Designing a minibinder against Bacillales DNA polymerase III

The target was DNA polymerase III from Bacillales, possibly a single domain of it: MFLYHMVIHNNIFENISPQIVLKEGLNYKTSTKWYSKSANLFPDLTERFRPANLPKWIDFEVAFGVDLEVDESPHYRFPVFSDKILVFNRDISSDLFAYIEDMYDGGKGRIIEGLPSKEDLMKNYWASMNTLEDYLNNKPFNNPEVYIFEQVPAKLIDYIE

The starting design was a 64-residue minibinder: MTREEREEYKEDIQEIIELIARLGQSERYIQRVRNELEDALENGGDLEHLFDKYPFILFLANNR

Here is the predicted structure of the unmutated complex.
Amino acid sequence: MFLYHMVIHNNIFENISPQIVLKEGLNYKTSTKWYSKSANLFPDLTERFRPANLPKWIDFEVAFGVDLEVDESPHYRFPVFSDKILVFNRDISSDLFAYIEDMYDGGKGRIIEGLPSKEDLMKNYWASMNTLEDYLNNKPFNNPEVYIFEQVPAKLIDYIE
Amino acid sequence: MTREEREEYKEDIQEIIELIARLGQSERYIQRVRNELEDALENGGDLEHLFDKYPFILFLANNR
């Protein structure tokens, strides 16, 4: 099974050179900056509702995002090689964006009609956590946000143009 | 607004929507943003503010 990491270009963000990624590997320092880390939208809430006794390797500061499928180039491709992969429900984190948007527009980010509270969204985000194996077997939601919590070695990476 | 200006804004709207979709956001979120951008276009809203907002928020979400 392969995982994918998209190279997303736009007029706002620069990406690390593919030559650097192919030499050093993929990690939180060399990954595409556009990749979703919805766990970082409200870091204090993420920490507040973190389940007790989770392994220390579950650390969103060193995680980076990947996809289970890809339909465009350029991207990196590599085999599944690690058990340090977790899947969360991206639909929940997309609702958290509404609070960020309210704050961007000068609001207080407290209440948005028709949405759960930020606290409830973060609790539900943590509750959506799956191993990659469990997600693939059960498919409990349609929009997976997938994190890897360790470096992908350069030798495993193909750059697809 | 002129016809040319309207077409340019429609292209910019489509670029924002494609960016959000490529970043894996939910269909509900994509539709909400599309509705907001299209409403601003039709009813004289502040499109330039919105064109700054969405790429910036998505950038912040991905960079601490």
């Amino acid at each position: 099974m392969f995982l994918y990491h998209m190279v997303i270009h736009n007029n706002i963000f620069e990406n690390i050179s593919p030559q650097i990624v192919l030499k050093e590997g993929l990690n939180y320092k060399t990954s595409t900056k556009w990749y979703s880390k919805s766990a970082n939208l409200f870091p204090d809430l993420t920490e507040r509702f973190r389940p007790a006794n989770l392994p220390k390797w579950i650390d969103f500061e060193v995680a980076f995002g990947v996809d289970l499928e890809v339909d465009e180039s350029p991207h990196y491709r590599f085999p599944v090689f690690s058990d340090k992969i977790l899947v969360f429900n991206r639909d929940i984190s997309s609702d958290l964006f509404a609070y960020i948007e309210d704050m961007y527009d000068g609001g207080k980010g407290r209440i948005i009609e028709g949405l759960p509270s930020k606290e409830d969204l973060m609790k539900n985000y943590w509750a959506s956590m799956n191993t990659l194996e469990d997600y693939l077997n059960n498919k409990p939601f349609n929009n997976p946000e997938v994190y890897i919590f360790e470096q992908v070695p350069a030798k495993l990476i193909d750059y697809i143009e | 607004m002129t016809r040319e200006e309207r077409e340019e804004y429609k292209e910019d709207i489509q670029e924002i929507i494609e960016l959000i979709a490529r970043l894996g956001q939910s269909e509900r979120y994509i539709q909400r943003v599309r509705n907001e951008l299209e409403d601003a276009l039709e009813n004289g809203g502040d499109l330039e503010h919105l064109f700054d907002k969405y790429p910036f928020i998505l950038f912040l979400a991905n960079n601490r």

All structures and outcomes described here were computed, not measured in an experiment.

1. For the Q25A, K53R and R64H mutant, binding was expected to be weaker than the starting design's. The mutations trimmed one loop side chain, exchanged one base for another in helix 3, and made the last side chain mostly neutral. Neither binder could be placed reliably on the target, so no contacts explained the decline. The starting design was kept.

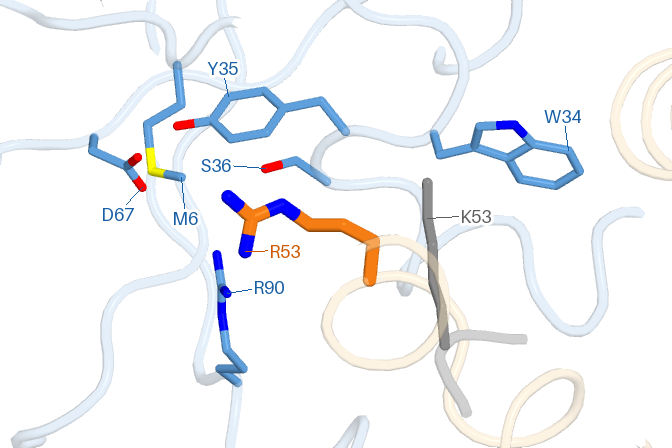
K53R near target Trp34, Tyr35, Asp67 and Arg90, with the old binder laid onto the new pose; close-ups show the old side chain in gray, the new one in orange and target residues in blue. In every panel, a dashed line is a polar contact in that particular model; the text follows the consensus of the predictions, so the two can differ.

2. Adding Q25T to the binder was predicted to make binding weaker. Threonine kept this loop position polar but was shorter than glutamine and branched near the backbone. The binder's placement remained uncertain, leaving the cause unknown, and the mutation was dropped.

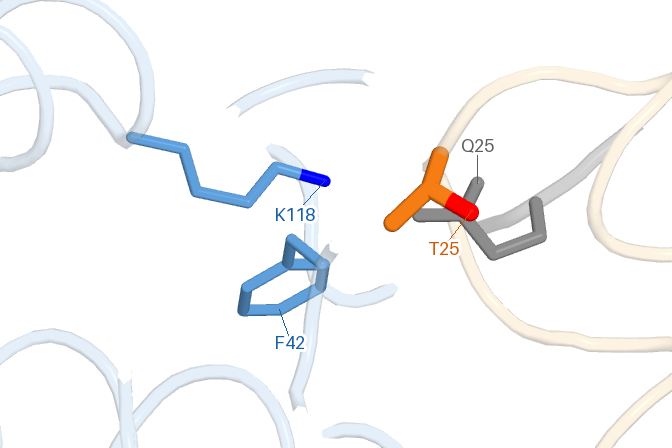
Q25T with target Phe42 and Lys118, the old binder laid onto the new pose.

3. Following E36K, L41F and P55G, the modelled complex was more stable. The binder now had a well-defined position, in which its Lys36, on helix 2, formed a salt bridge with target Glu101, a residue the original glutamate might have repelled. Binder Phe41 in helix 2 and Gly55 in helix 3 made no lasting target contact, although removing a proline may have relieved strain in helix 3. No single mutation could be credited, and all three were carried forward in the best design so far.

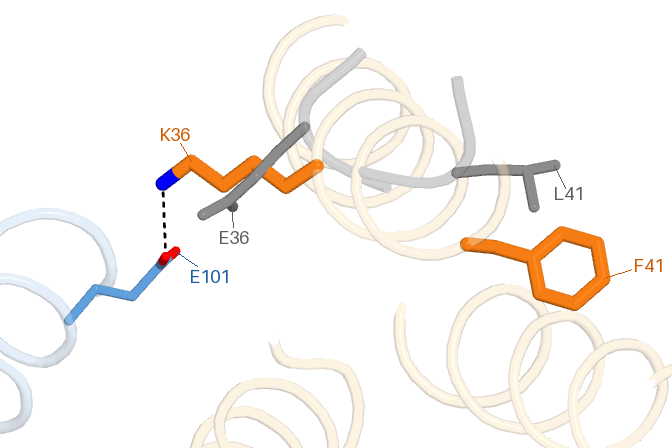
E36K and L41F, shown with target Glu101.

4. For the D12I mutant, predicted binding was on par with that of the best design so far. Neither aspartate nor isoleucine at this helix 1 position engaged the target consistently, which probably explained why trading a charge for a hydrophobic group mattered little. Binder Asp12 stayed.

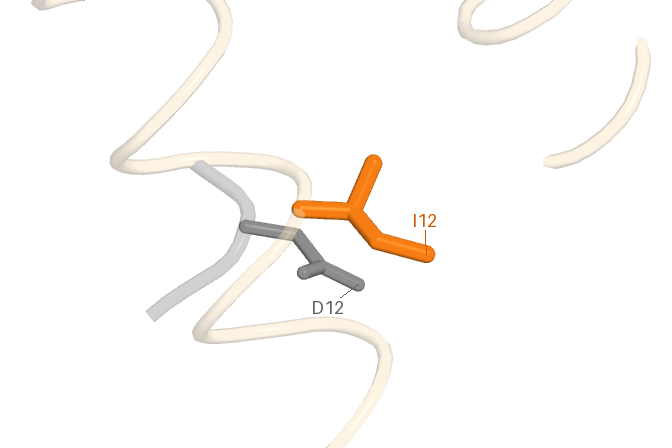
D12I, with no target residue near enough to be drawn.

5. Adding G24I, K36R and K53Y was expected to make binding far weaker. Previously, the backbone of binder loop residue Gly24 had hydrogen-bonded to target Asn143, and binder Lys36 had paired with target Glu101. Binder Lys53, in helix 3, had rested against target Glu101 and Tyr104 and formed salt bridges with Glu101 and Asp105. The mutant had no dependable placement and was discarded. Losing the charge at 53 or restricting the loop could each have contributed.

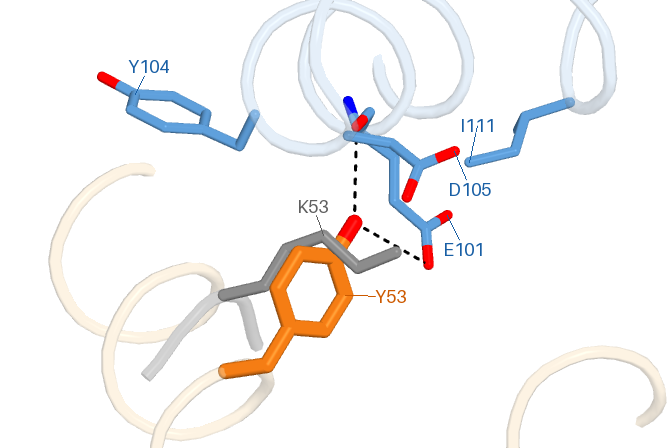
K53Y among target Glu101, Tyr104, Asp105 and Ile111.

6. Following A61T, the complex was computed to be about equally stable. Threonine in helix 3 preserved alanine's packing against target Phe97 and also reached target Ser36, while binder Arg64 settled against target Asn40. However, hydrogen bonds from binder Glu15 to target Asn11 and from binder Asn62 to the target's Lys33 backbone disappeared. The gains and losses may have cancelled, and alanine was retained.

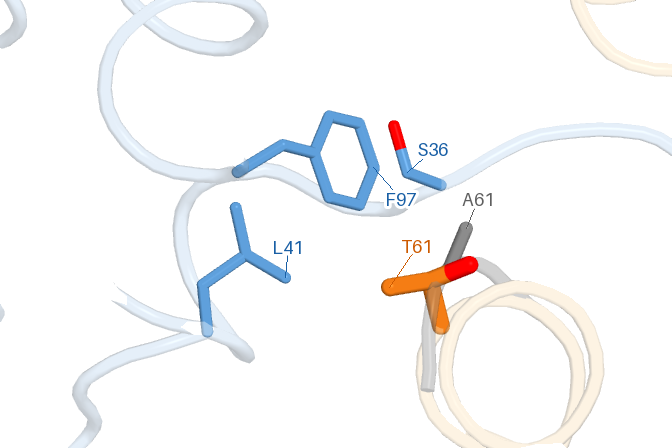
A61T beside target Ser36, Leu41 and Phe97.

7. The S26R mutant was expected to bind about as well as the best design so far. Arginine kept this loop position's backbone hydrogen bond to target Ser94, packed against target Asp91 and Ser94, and formed a salt bridge with Asp91. Binder Gln25 gained hydrogen bonds to target Ser93 and Ser94, and binder Leu23 shifted from target Trp34 to Phe97. The cost of ordering and desolvating a long, charged side chain perhaps offset the new contacts. The mutation was not adopted.

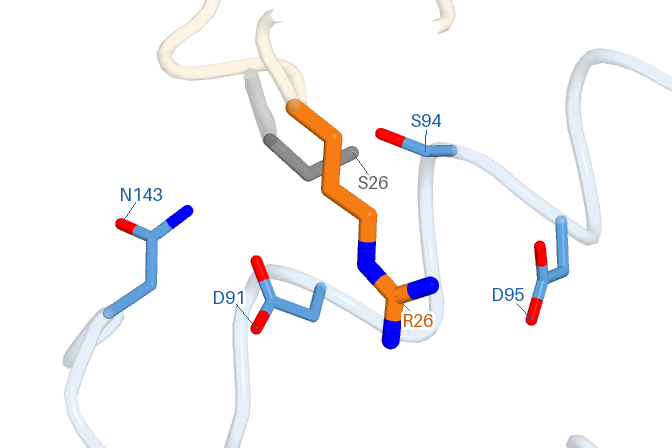
S26R with target Asp91, Ser94, Asp95 and Asn143.

8. Adding K53D, I57N and R64E was predicted to weaken binding. Binder Ile57, in helix 3, had nestled against target Phe97, Ile100 and Glu101, whereas binder Arg64 had only grazed target Lys37 and Asn40. The mutant could not be positioned with confidence and was dropped. Plausibly, aspartate at 53 repelled the target acids that lysine had paired with, and asparagine at 57 suited a largely hydrophobic patch poorly.

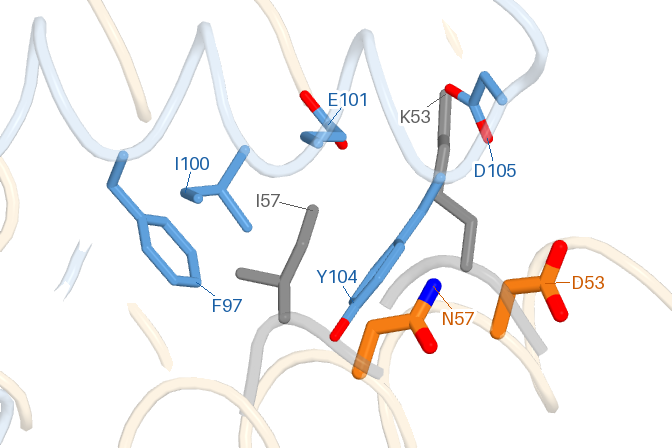
K53D and I57N with target Phe97, Ile100, Glu101, Tyr104 and Asp105.

9. Following D52M, K53D and I57W, all in helix 3, the predicted complex was less stable. Binder Asp52 had merely brushed target Tyr104, so suspicion fell more on the charge reversal at 53 and on tryptophan, which may have been too bulky for the space isoleucine had filled. With no clear binding geometry, these causes could not be separated, and nothing was kept.

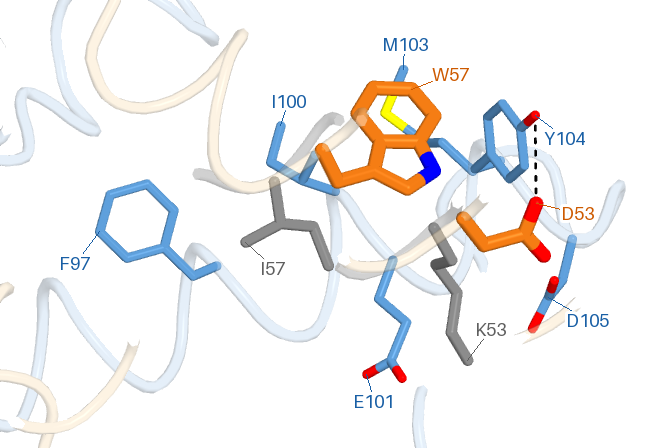
I57W and K53D near target Phe97, Ile100, Glu101, Tyr104 and Asp105.

10. For the H49N, F56V and I57R mutant, expected binding was weaker than that of the best design so far. Binder His49 and Phe56, both in helix 3, had lain against target Tyr104, with the histidine also hydrogen-bonding to target Asp105. Smaller side chains may have uncovered that tyrosine, while arginine brought charge to a hydrophobic position. The mutant's own contacts were uncertain, and it was set aside.

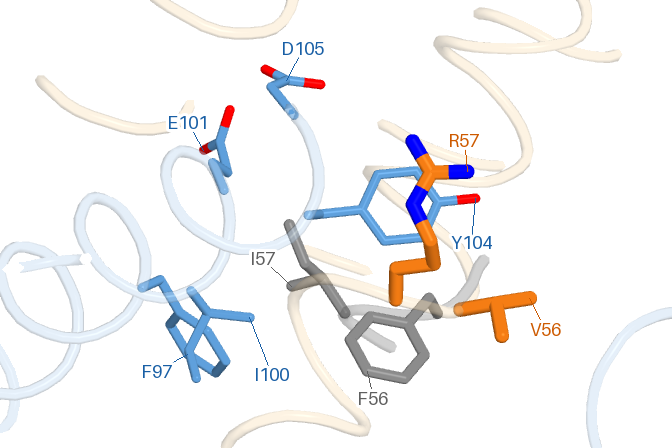
I57R and F56V with target Phe97, Ile100 and Tyr104, the mutant laid onto the earlier design's pose.

11. Adding S26N made essentially no difference to predicted binding. The hydrogen bond to target Ser94 survived, presumably because it used the binder's backbone and did not require serine. Binder Gln25 gained a bond to the target's Ser94 backbone, while binder Asn62 lost its bond to target Lys33. Serine remained at 26.

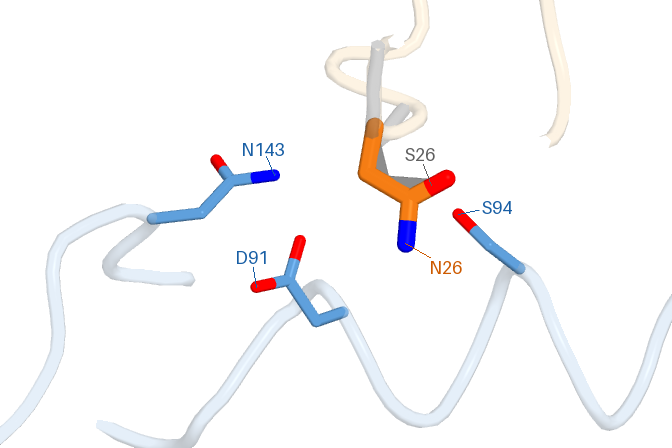
S26N beside target Asp91, Ser94 and Asn143.

12. Following K36A, the modelled complex was about as stable as before. Alanine gave up the salt bridge with target Glu101, but binder Arg32 took it up, and binder Lys53 added packing against target Asp105. The binder's Lys36 thus appeared dispensable when a neighbour could supply the charge, suggesting that its bridge alone did not explain the third mutant's gain. The best design so far kept the lysine.

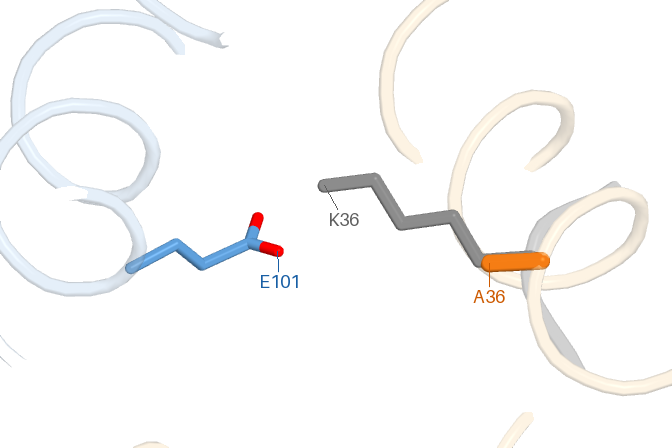
K36A, shown with target Glu101.

13. For the G24Y, S26D and K53D mutant, binding was expected to be far weaker than that of the best design so far. Binder Gly24 and Ser26 had tied the loop backbone to target Asn143 and Ser94, but the mutant found no convincing position. Its new aspartates may have been repelled by target Asp91, Glu101 and Asp105, and tyrosine may have crowded the loop. As in the fifth mutant, positions 24 and 53 changed together, so neither could be blamed alone. All three mutations were rejected.

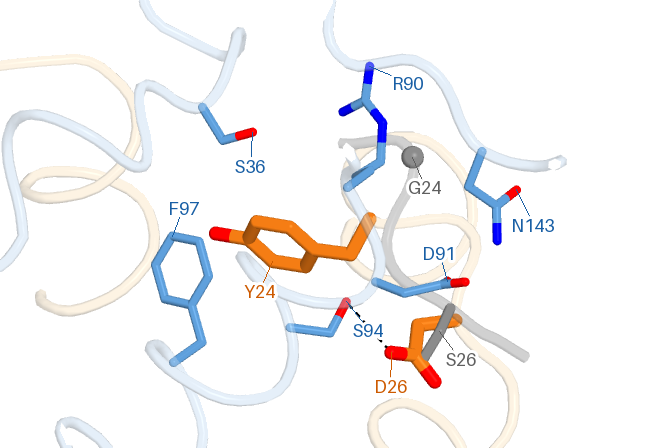
S26D and G24Y near target Arg90, Asp91, Ser94, Phe97 and Asn143.

14. Adding A61Q was computed to leave binding about the same. Glutamine leaned on target Phe97 as alanine and threonine had, while binder Asn62 lost its hydrogen bond to the target's Lys33 backbone. Position 61 seemed to accept larger, polar side chains without profiting from them, and alanine stayed.

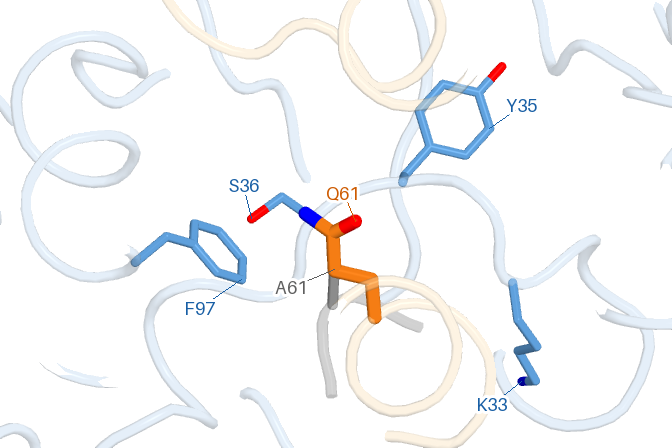
A61Q with target Lys33, Tyr35, Ser36 and Phe97.

15. Following E15T, K36W and N62M, the complex was predicted to be much less stable. Binder Asn62, in helix 3, had packed against target Phe13, Lys33 and Trp34 and hydrogen-bonded to the backbone of Lys33, Trp34 and Tyr35. Methionine lacked the amide for such bonds, a possible cause. Yet the binder also lost Glu15, partner of target Asn11, and gained a bulky ring at 36. The mutant had no trustworthy placement to settle the matter and was discarded.

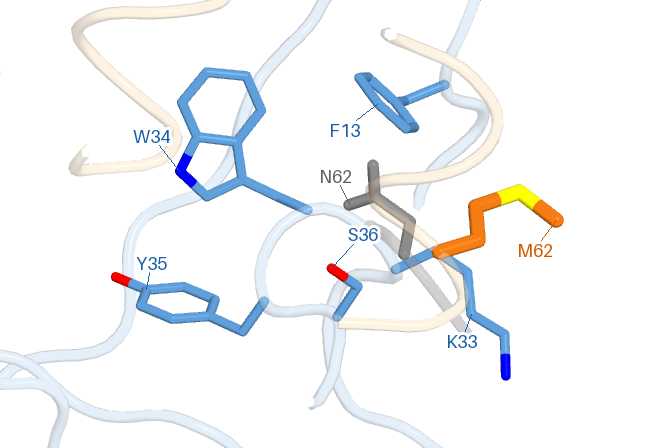
N62M among target Phe13, Lys33, Trp34, Tyr35 and Ser36.

16. The S26T, I57N and N62W mutant was expected to bind more weakly than the best design so far. Its position on the target was unresolved. Since binder position 26 had tolerated other side chains, the likelier causes were poorer packing against target Phe97 and Ile100 at 57, and a large ring replacing the compact amide at 62. None of the mutations was carried forward.

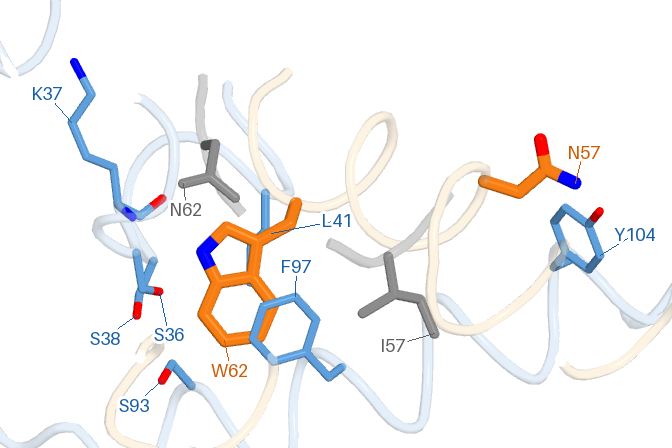
N62W and I57N with target Ser36, Leu41, Phe97 and Tyr104, the mutant laid onto the earlier design's pose.

17. Adding H49E, K53R and N62R was predicted to loosen binding. Glutamate put a negative charge where binder His49 had bonded to target Asp105, and arginine at 62 may have been too long to reproduce asparagine's bonds to the target backbone. K53R preserved the charge but altered its shape and reach. No reliable contacts emerged to test these ideas, and the mutant was dropped.

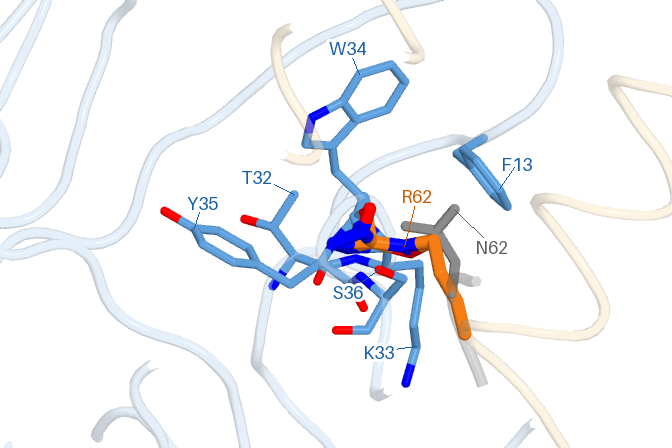
N62R near target Phe13, Thr32, Lys33, Trp34 and Tyr35.

18. Following I20L, the modelled complex was far more stable. Neither isoleucine nor leucine at this helix 1 position held a steady contact with the target. Instead, binder Leu23 moved from target Trp34 onto Ile8 and Phe13, and binder Tyr29 gained packing against target Ala98. Binder Glu15 and Leu19 lost their contacts with target Asn11 and Ile12, respectively. Leucine generally suits helices better than isoleucine and may have seated its neighbours more snugly, although the contacts offered only an indirect explanation. The mutation was kept.

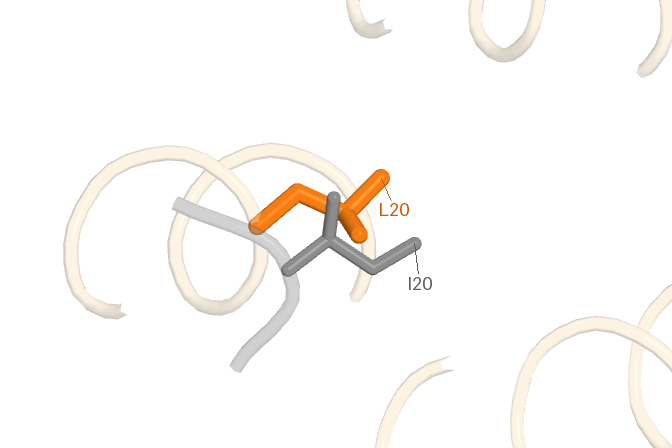
I20L, with no target residue close enough to be drawn.

The best design overall carried I20L, E36K, L41F and P55G, and was predicted to bind far better than the start, with a well-defined interface: MTREEREEYKEDIQEIIELLARLGQSERYIQRVRNKLEDAFENGGDLEHLFDKYGFILFLANNR

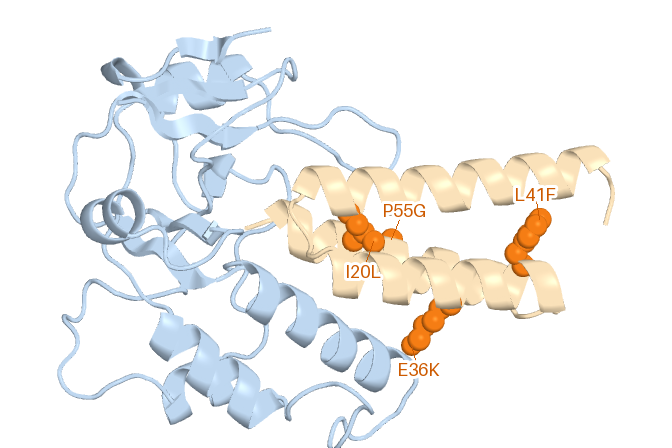
The whole final complex, with the target in pale blue, the binder in pale orange and side chains that differ from the start as orange spheres.

The predictions favored a binder that covered the target's helical face from Asp91 to Asp105, matching its hydrophobic residues with nonpolar side chains and its acids with bases or hydrogen-bond donors. Binder Tyr29, Ile57, Leu60 and Ala61 gathered around target Phe97, while binder His49, Lys53 and Phe56 covered target Tyr104. Binder Lys53 also paired with target Glu101 and Asp105, binder Arg28 paired with target Asp95, and binder Tyr29 and Tyr54 hydrogen-bonded to target Glu101.

Beside that face, the favored design placed binder Leu23, Leu58 and Asn62 against target Phe13, the backbone of binder Gly24 against target Asn143, and binder Arg64 in a salt bridge with target Glu145, though close to the like charge of target Arg90. Leucine at binder position 20, away from direct contact, was the only improvement isolated by a single mutation. Binder positions 12, 26, 36 and 61 tolerated the single substitutions tried without predicted gain.

The predictions disfavored mutants with acids at binder positions 49 or 53, bulky residues at 24, polar or oversized residues at 57, or larger replacements for the asparagine at 62. Those warnings all came from combined mutations, so each was less certain on its own.